The binder covers a surface of small ribosomal subunit protein uS17, from the Microgenomates group, that is built mostly of strands and their adjoining loops. Lysines and arginines are plentiful there, interspersed with aliphatic side chains and a few acidic ones. The binder is an antibody Fv, with its heavy chain (HC) and light chain (LC) each numbered sequentially. All structures and binding effects described here are computed, not measured, and may be mistaken.

Target sequence: MKRSQSMNKKEKGIVGEVVSTKGTKTVIIEVTRLYRHPLYKKQIRRTGRLAVHNESMELVVGDKIMVVATRPLSRTKHYKVSKKLI

Starting design: VH: QVELVQSGAEVKKPGESLKISCKGSGYTFTDDLIGWVRQAPGKGLEWMGIINPKNGSTRYSPSFQGQVTISADKSISTAYLQWSSLKASDTAMYYCARFIISAGEETADYWGQGTLVTVSS VL: DIALTQPASVSGSPGQSITISCTGTSSDVDGFDYVSWYQQHPGKAPKLMIYEVSKRPSGVSNRFSGSKSGNTASLTISGLQAEDEADYYCSSDDDRTDDLVFGGGTKLTVL

This is the structural model for those sequences.
């Protein structure tokens, strides 16, 4: 059904790993990116953490999830959990 | 260097159980996913399922849900694929692979050497 | 449910370029956003050649390139060599289930 594949399926999310579920409706994820250094052609790993809104998904530390941009839910939460990838 | 080493070839009869292994080295085992891929003789690749070794979470292909069990023992950096009762149709090459999630897609960047499982009367 | 359709075989002569296609059957507005390509020589494990449509992992020759237009992804091999003779598989996640799906595979013959 085309409606089930709507705007949410077309939105590109950020993939991260859950590192904390202790907050009320808030999870902390770690986002890791690999870069190829243009001069030396080696891969460089960078990580950062992001607080995201979790309305009701059951998540545990270690889960890989996708998050998408949303209306600001607080001063710091501009992303919400879209789906659990594994 | 990242390496996935699988247990050796198996010759089994229908109805027997089997557990094959995939040991990872050269990386932090719990940072990345392990998936299993079947290749029947002369056929293509079929994704069977994936495990997150950090917490044991699994996701299975519908074709294999309930047919196999994927597990991991992170203390020895090893993932497993297990049948409780083999069928002749389980005859295939079985690969483990390290999966990374890139842009929301699972990508298998390192593969084990394969474990040939032969099930015959 | 997405299916990935590849030609059963393609062939080319040494030094030429060939293209292998991979066509998704899901909705034209969703799914099939990213594609990976794997090379498999007989009796060997697959090897990742392309990920995220067009990115090459370290150690993969720049003779291999990937692209996508609409629901069709393409793997292009330039300067074809005998060692390129292998089976090639595309893969992508099903956008409804996130299950990984492989194409049926393409046998490349170098004449």
């Amino acid at each position: 059904m085309k409606r089930s594949q709507s705007m949410n399926k077309k939105e590109k999310g950020i993939v991260g790993e859950v590192v904390s579920t202790k907050g009320t409706k808030t999870v902390i994820i770690e986002v890791t990116r690999l870069y190829r250094h243009p001069l030396y052609k080696k891969q460089i790993r960078r990580t950062g953490r992001l607080a995201v809104h979790n309305e009701s998904m059951e998540l545990v530390v270690g889960d890989k999830i996708m998050v998408v941009a949303t209306r600001p839910l607080s001063r710091t939460k501009h992303y919400k959990v879209s789906k659990k990838l594994i | 260097q990242v390496e996935l080493v699988q247990s050796g070839a198996e010759v089994k009869k229908p109805g027997e159980s089997l557990k094959i292994s995939c040991k990872g080295s050269g990386y932090t085992f719990t940072d990345d996913l392990i998936g299993w891929v079947r290749q029947a003789p002369g056929k293509g690749l079929e994704w069977m399922g994936i495990i997150n070794p950090k917490n044991g979470s699994t996701r299975y292909s519908p074709s294999f849900q309930g047919q196999v069990t994927i597990s991991a023992d992170k203390s020895i950096s090893t993932a497993y694929l297990q049948w409780s009762s083999l069928k002749a149709s389980d005859t295939a090459m079985y690969y483990c692979a390290r999966f990374i999630i890139s842009a929301g897609e699972e990508t298998a960047d390192y593969w084990g050497q394969g474990t040939l499982v032969t099930v015959s009367s | 449910d997405i299916a990935l359709t590849q030609p059963a075989s393609v062939s080319g002569s040494p030094g030429q370029s060939i293209t292998i296609s991979c066509t998704g059957t899901s909705s034209d507005v969703d799914g099939f956003d990213y594609v990976s390509w794997y090379q498999q020589h007989p009796g060997k494990a697959p090897k990742l050649m392309i990920y995220e449509v067009s990115k090459r992992p370290s150690g993969v020759s720049n003779r291999f390139s990937g692209s996508k237009s609409g629901n069709t992804a393409s793997l292009t091999i330039s300067g074809l060599q005998a060692e390129d003779e292998a089976d090639y598989y595309c893969s992508s996640d099903d956008d409804r289930t996130d299950d990984l799906v492989f194409g049926g595979g393409t046998k490349l013959t170098v004449l």

At the start, HC Leu33, Ile50 and Ser57 gather around the target's C-terminal Ile86, while HC Ile101 lies against target Val15, Lys64 and Leu85. HC Asn52 and Asn55 hydrogen-bond to the target stretch from Val61 to Asp63. Salt bridges join HC Lys54 to target Glu17 and LC Asp98 to target Lys83. Each step modifies the incumbent, meaning the best design so far, and is judged against it.

LC D95M, in CDR-L3, versus the incumbent: a tie in predicted binding. The aspartate only grazes target Lys83, and the methionine does no more at target Arg3. The binder shifts and LC Asp30 loses its contact with target Lys9. The larger, nonpolar side chain apparently finds nowhere to bury itself, and the starting design stays.

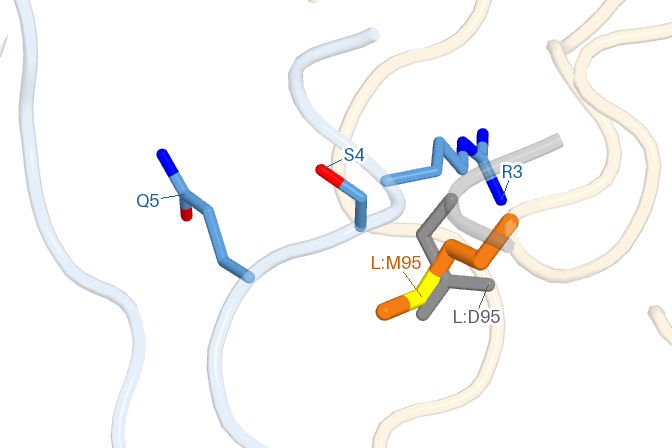
LC D95M with target Arg3, Ser4 and Gln5, showing the old side chain in gray, the new one in orange and target residues in blue. Here and below, any dashes link polar atoms that lie close in one sampled model; the text goes by what most predictions agree on, which may be fewer bonds.

Next, the LC S27T variant against the incumbent: they are predicted to bind about the same. Neither serine nor threonine at this CDR-L1 position keeps a contact with the target. Although the binder's placement shifts, the extra methyl group gains no partner, and the change is dropped.

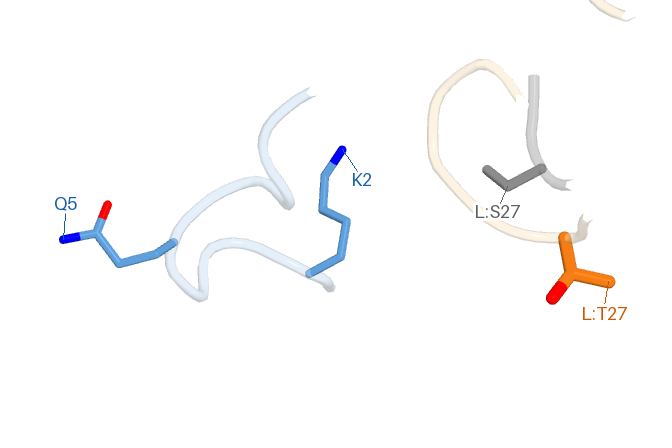
LC S27T with target Lys2 and Gln5.

What LC V29L does to predicted binding is essentially nothing. The valine in CDR-L1 has no lasting contact, whereas the longer leucine just reaches target Met7. Next door, LC Asp30 comes away from target Lys9. Neither contact seems to count for much, and the incumbent stands.

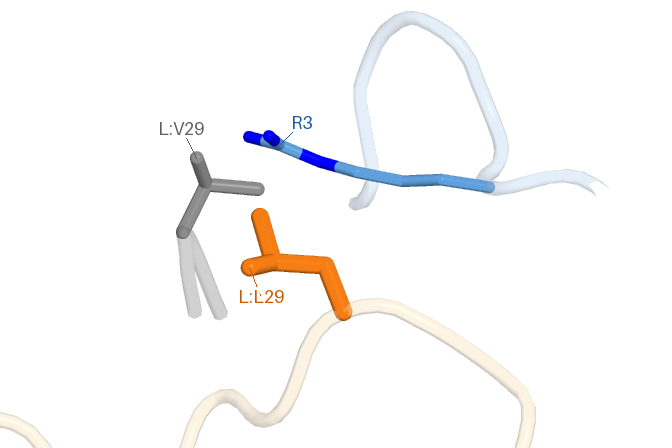
LC V29L with target Arg3, the old binder laid onto the new pose.

LC S27L versus the incumbent: a computed tie. Leucine offers far more nonpolar surface than serine, but it too makes no consistent contact. With serine, threonine and leucine faring alike, this position appears to lie outside the working interface, and serine remains.

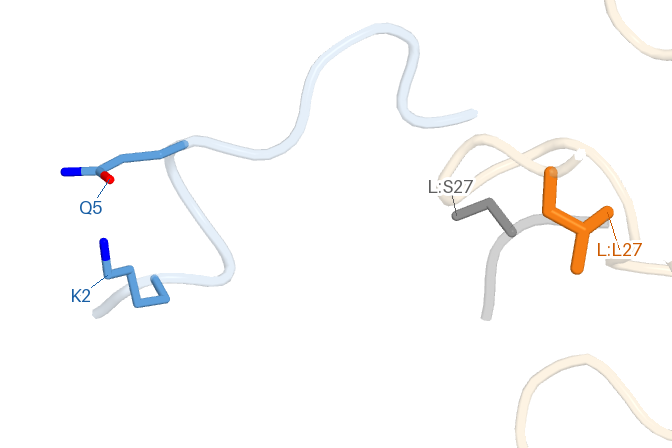
LC S27L with target Lys2 and Gln5.

Now the LC D93N variant against the incumbent: the variant is predicted to bind tighter. This CDR-L3 residue has no stable target contact as either aspartate or asparagine, and the only difference elsewhere is that LC Asp30 leaves target Lys9. The contacts do not explain the gain. Removing a charge while keeping the shape might suit the loop's own surroundings, but that is conjecture. LC D93N is carried forward.

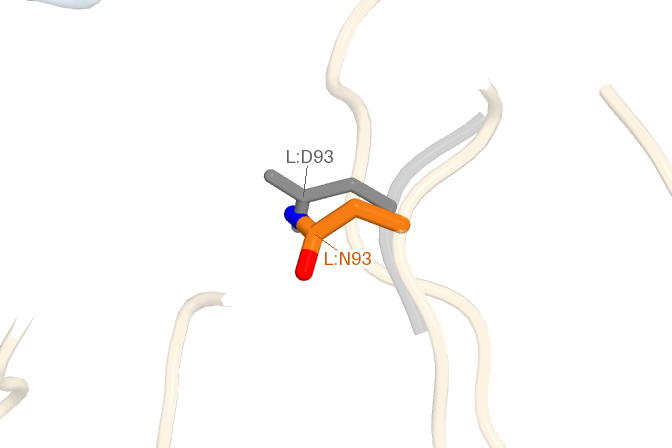
LC D93N, with no target residue near enough to be drawn.

What HC I100D does to modelled binding is reduce it. In CDR-H3, the isoleucine lightly touches target Leu34 and Arg45, while the aspartate holds on to neither, despite a charge that could complement the arginine. HC Ile101 also loses target Val15, and LC Asp95 loses target Lys10. Contacts gained by HC Asn55, LC Asp30 and LC Asp98 do not make up the difference. A short, charged group probably sits poorly beside a leucine and the aliphatic stem of an arginine, and the change is set aside.

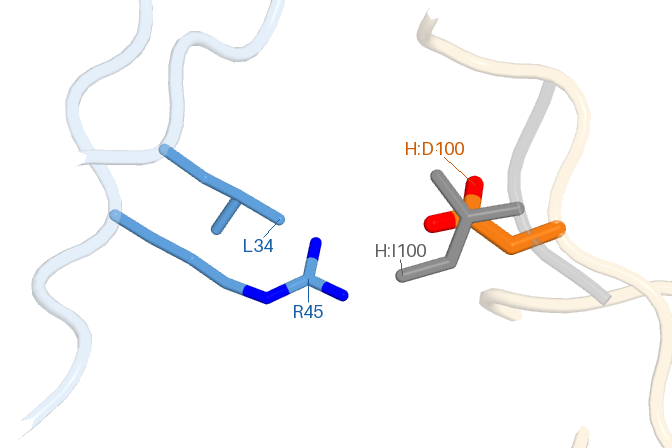
HC I100D with target Leu34 and Arg45.

HC K54D versus the incumbent: a large predicted advantage to the incumbent. The lysine in CDR-H2 rests against target Glu17 and Gly62 and forms a salt bridge with the glutamate. With aspartate, the binder cannot be placed reliably, so there are no new contacts to read. The likely cause is that an attraction has become a repulsion: the target is basic overall, but this spot is acidic. Lysine stays.

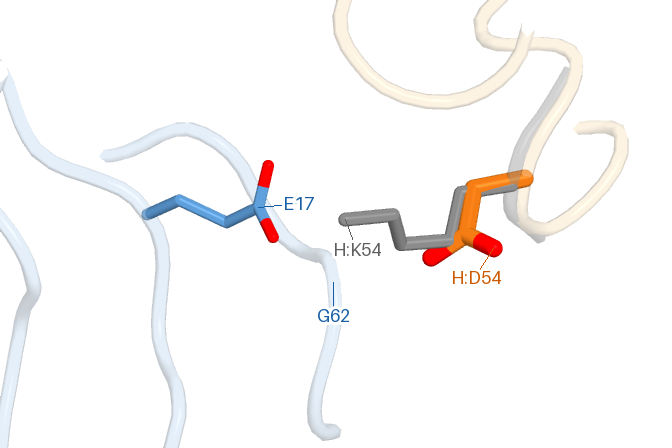
HC K54D with target Glu17 and Gly62, the variant laid onto the earlier design's pose.

Then the HC I51H variant against the incumbent: the variant is expected to bind tighter. Both side chains merely brush target Ile86 from CDR-H2, so the differences lie elsewhere. HC Asn55 gains a hydrogen bond to the backbone of target Ile86, and LC Asp33 gains a salt bridge with target Lys12. The histidine may act indirectly, by adjusting how its loop is presented. HC I51H joins LC D93N in the incumbent.

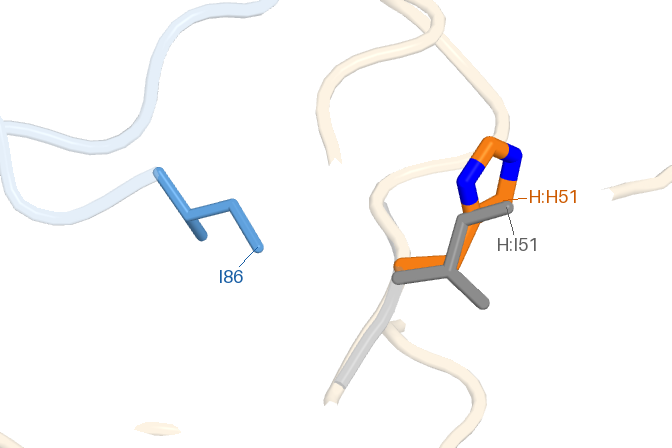
HC I51H with target Ile86.

The predicted effect of HC A103Y on binding is next to none. The alanine in CDR-H3 grazes target Val15, and the tyrosine extends that to Gly13, Ile14 and Arg33 without settling firmly on any of them. Meanwhile HC Ile101 loses its packing against target Leu85. The wider, glancing contact may simply offset that loss, and alanine is retained.

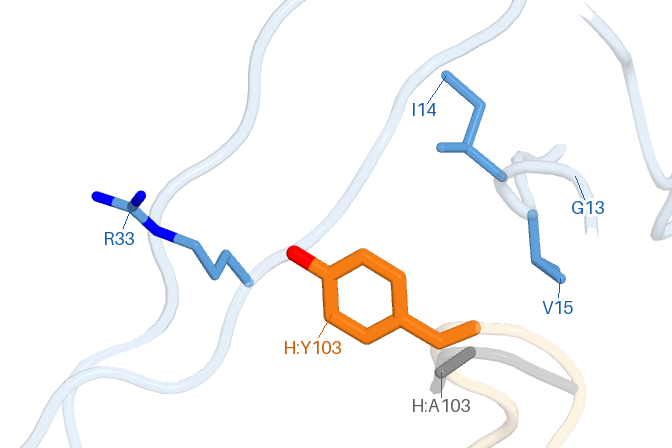
HC A103Y with target Gly13, Ile14, Val15 and Arg33.

HC I100M together with LC S58D, versus the incumbent: predicted advantage to the variant. Where the isoleucine only skims target Leu34 and Arg45, the longer, flexible methionine packs against Leu34, as LC Tyr51 now does too. In CDR-L2, the serine's hydrogen bond to the backbone of target Lys41 gives way to a fuller engagement. The aspartate forms a salt bridge with target Arg36, lies against Lys42 and Gln43, and hydrogen-bonds to the Gln43 backbone. Each change makes chemical sense, one meeting a nonpolar side chain and the other a basic patch, but neither is tested alone, so the credit cannot be divided. Both are kept.

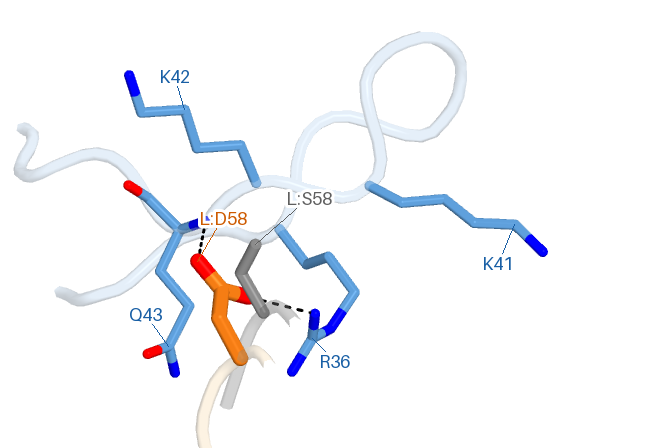
LC S58D with target Arg36, Lys41, Lys42 and Gln43.

Next, the variant carrying HC D32S and HC N52P against the incumbent: it is predicted to bind far more weakly. In the incumbent, HC Asp32 of CDR-H1 forms a salt bridge with target Arg45. HC Asn52 of CDR-H2 hydrogen-bonds to the backbones of target Gly62 and Ile86 and also leans on Ile86. The variant yields no trustworthy bound arrangement. Serine lacks the charge for the salt bridge, and proline both lacks the amide side chain and constrains the loop, so either or both could be responsible. Neither is kept.

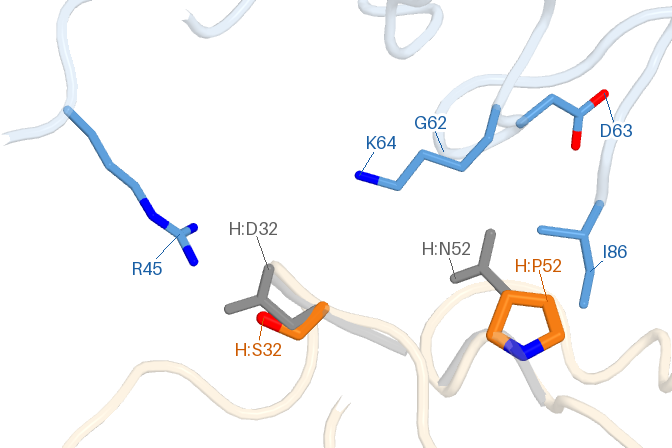
HC N52P and HC D32S with target Arg45, Gly62, Asp63, Lys64 and Ile86, the variant laid onto the earlier design's pose.

What HC R98G does to computed binding is weaken it. The arginine, at the base of CDR-H3, sits close to the like charge of target Arg45, and the glycine has no steady contact. Removing that apparent repulsion shifts the binder: HC Asp32 loses its salt bridge with target Arg45, and LC Tyr51 loses both its packing on target Leu34 and its hydrogen bond to Gln43. New contacts from HC Val2 and Asp32 to target Lys41, and from HC Asp109 to target Arg36, do not compensate. The arginine may help organize the surrounding loops, and it stays.

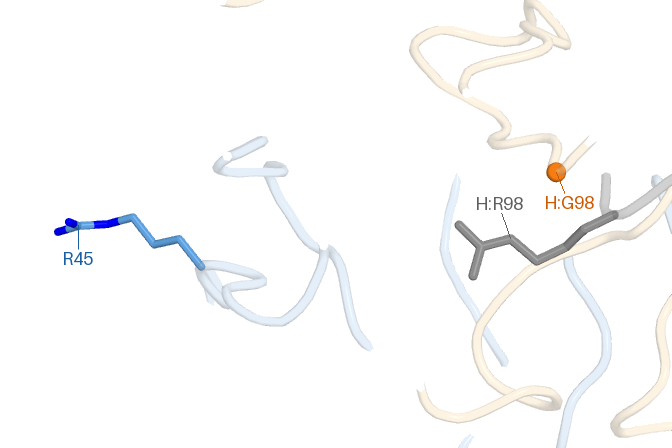
HC R98G with target Arg45.

HC N55Y versus the incumbent: advantage to the incumbent, by a wide predicted margin. The asparagine in CDR-H2 fits against target Gly62 and hydrogen-bonds to Asp63 and the Ile86 backbone. Tyrosine lies on target Val61 and Gly62 but makes neither bond. Its neighbours suffer too, as HC Asn52 loses its hydrogen bond to target Ile86 and HC Lys54 its packing on target Glu17 and Gly62. The ring seems too bulky for this close polar network, and it is rejected.

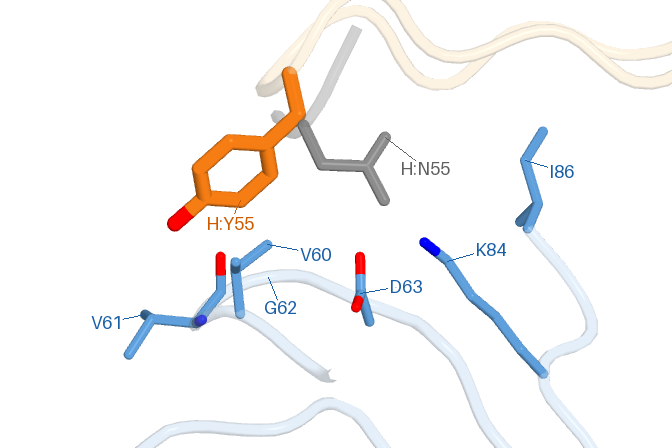
HC N55Y with target Val60, Val61, Gly62, Asp63, Lys84 and Ile86.

Now the HC R98E variant against the incumbent: the variant is modelled to bind more weakly. Glutamate could in principle attract target Arg45, which the arginine confronts with a like charge, yet it forms no lasting contact. The salt bridge from HC Asp32 to target Arg45 disappears, and both HC Met100 and LC Tyr51 come off target Leu34. Glycine and glutamate thus disturb the same region, suggesting that the arginine's structural role outweighs any repulsion. The incumbent is unchanged.

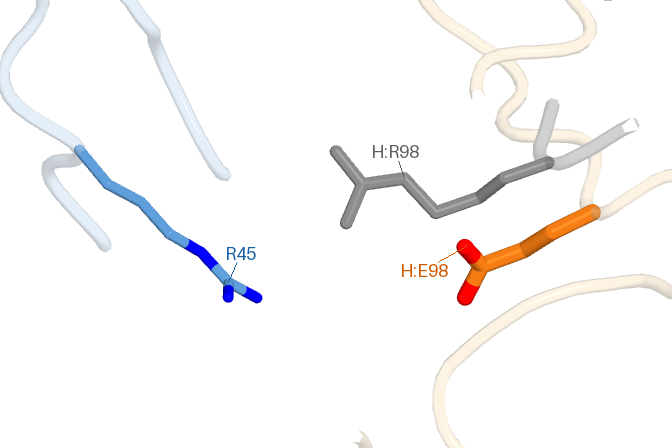
HC R98E with target Arg45.

What HC S102M does to predicted binding is improve it. The serine in CDR-H3 has no regular partner on the target, whereas methionine reaches target Leu34 and packs against it, with no contact lost elsewhere. Covering more of that nonpolar side chain is the likely source of the gain, and the change is kept.

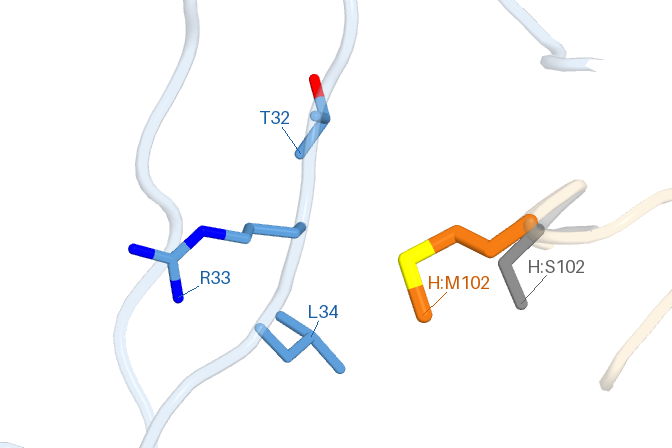
HC S102M with target Thr32, Arg33 and Leu34.

The best design overall carries HC I51H, I100M and S102M with LC S58D and D93N. It is predicted to bind far better than the starting design, and its interface is modelled with confidence.

Final design: VH: QVELVQSGAEVKKPGESLKISCKGSGYTFTDDLIGWVRQAPGKGLEWMGIHNPKNGSTRYSPSFQGQVTISADKSISTAYLQWSSLKASDTAMYYCARFMIMAGEETADYWGQGTLVTVSS VL: DIALTQPASVSGSPGQSITISCTGTSSDVDGFDYVSWYQQHPGKAPKLMIYEVSKRPDGVSNRFSGSKSGNTASLTISGLQAEDEADYYCSSNDDRTDDLVFGGGTKLTVL

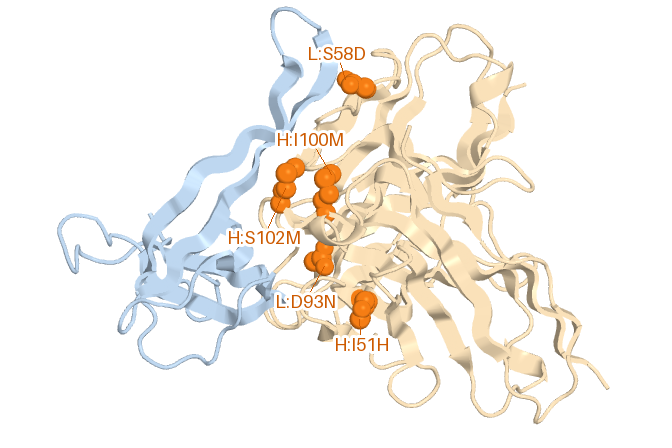
The whole final complex, with the target in pale blue, the binder in pale orange and the side chains that differ from the start as orange spheres.

The predictions favor a binder that holds two regions of this target. Around the target's Gly62 and C-terminus, they favor compact hydrogen-bonding side chains at HC Asn52 and Asn55, and a positive charge at HC Lys54 facing target Glu17. Nonpolar contacts accompany these, from HC Leu33 and Ile50 to target Ile86 and from HC Ile101 to target Val15 and Leu85, though no step tests them directly.

Around target Leu34, the predictions favor nonpolar packing flanked by acidic residues. In the final design HC Met102 and LC Tyr51 cover that leucine and HC Met100 lies against target Arg45, while HC Asp32 and LC Asp58 pair with target Arg45 and Arg36 respectively. HC His51, HC Arg98 and LC Asn93 are also preferred, apparently for indirect reasons.

The changes tried at LC positions 27, 29 and 95 and HC position 103 offer no expected benefit. The predictions argue against a bulky ring at HC 55, against the combination of HC D32S and N52P, and against acidic residues at HC 54, 98 or 100. Even on so basic a target, an added negative charge appears useful only where it reaches a positive partner without displacing something the interface relies on.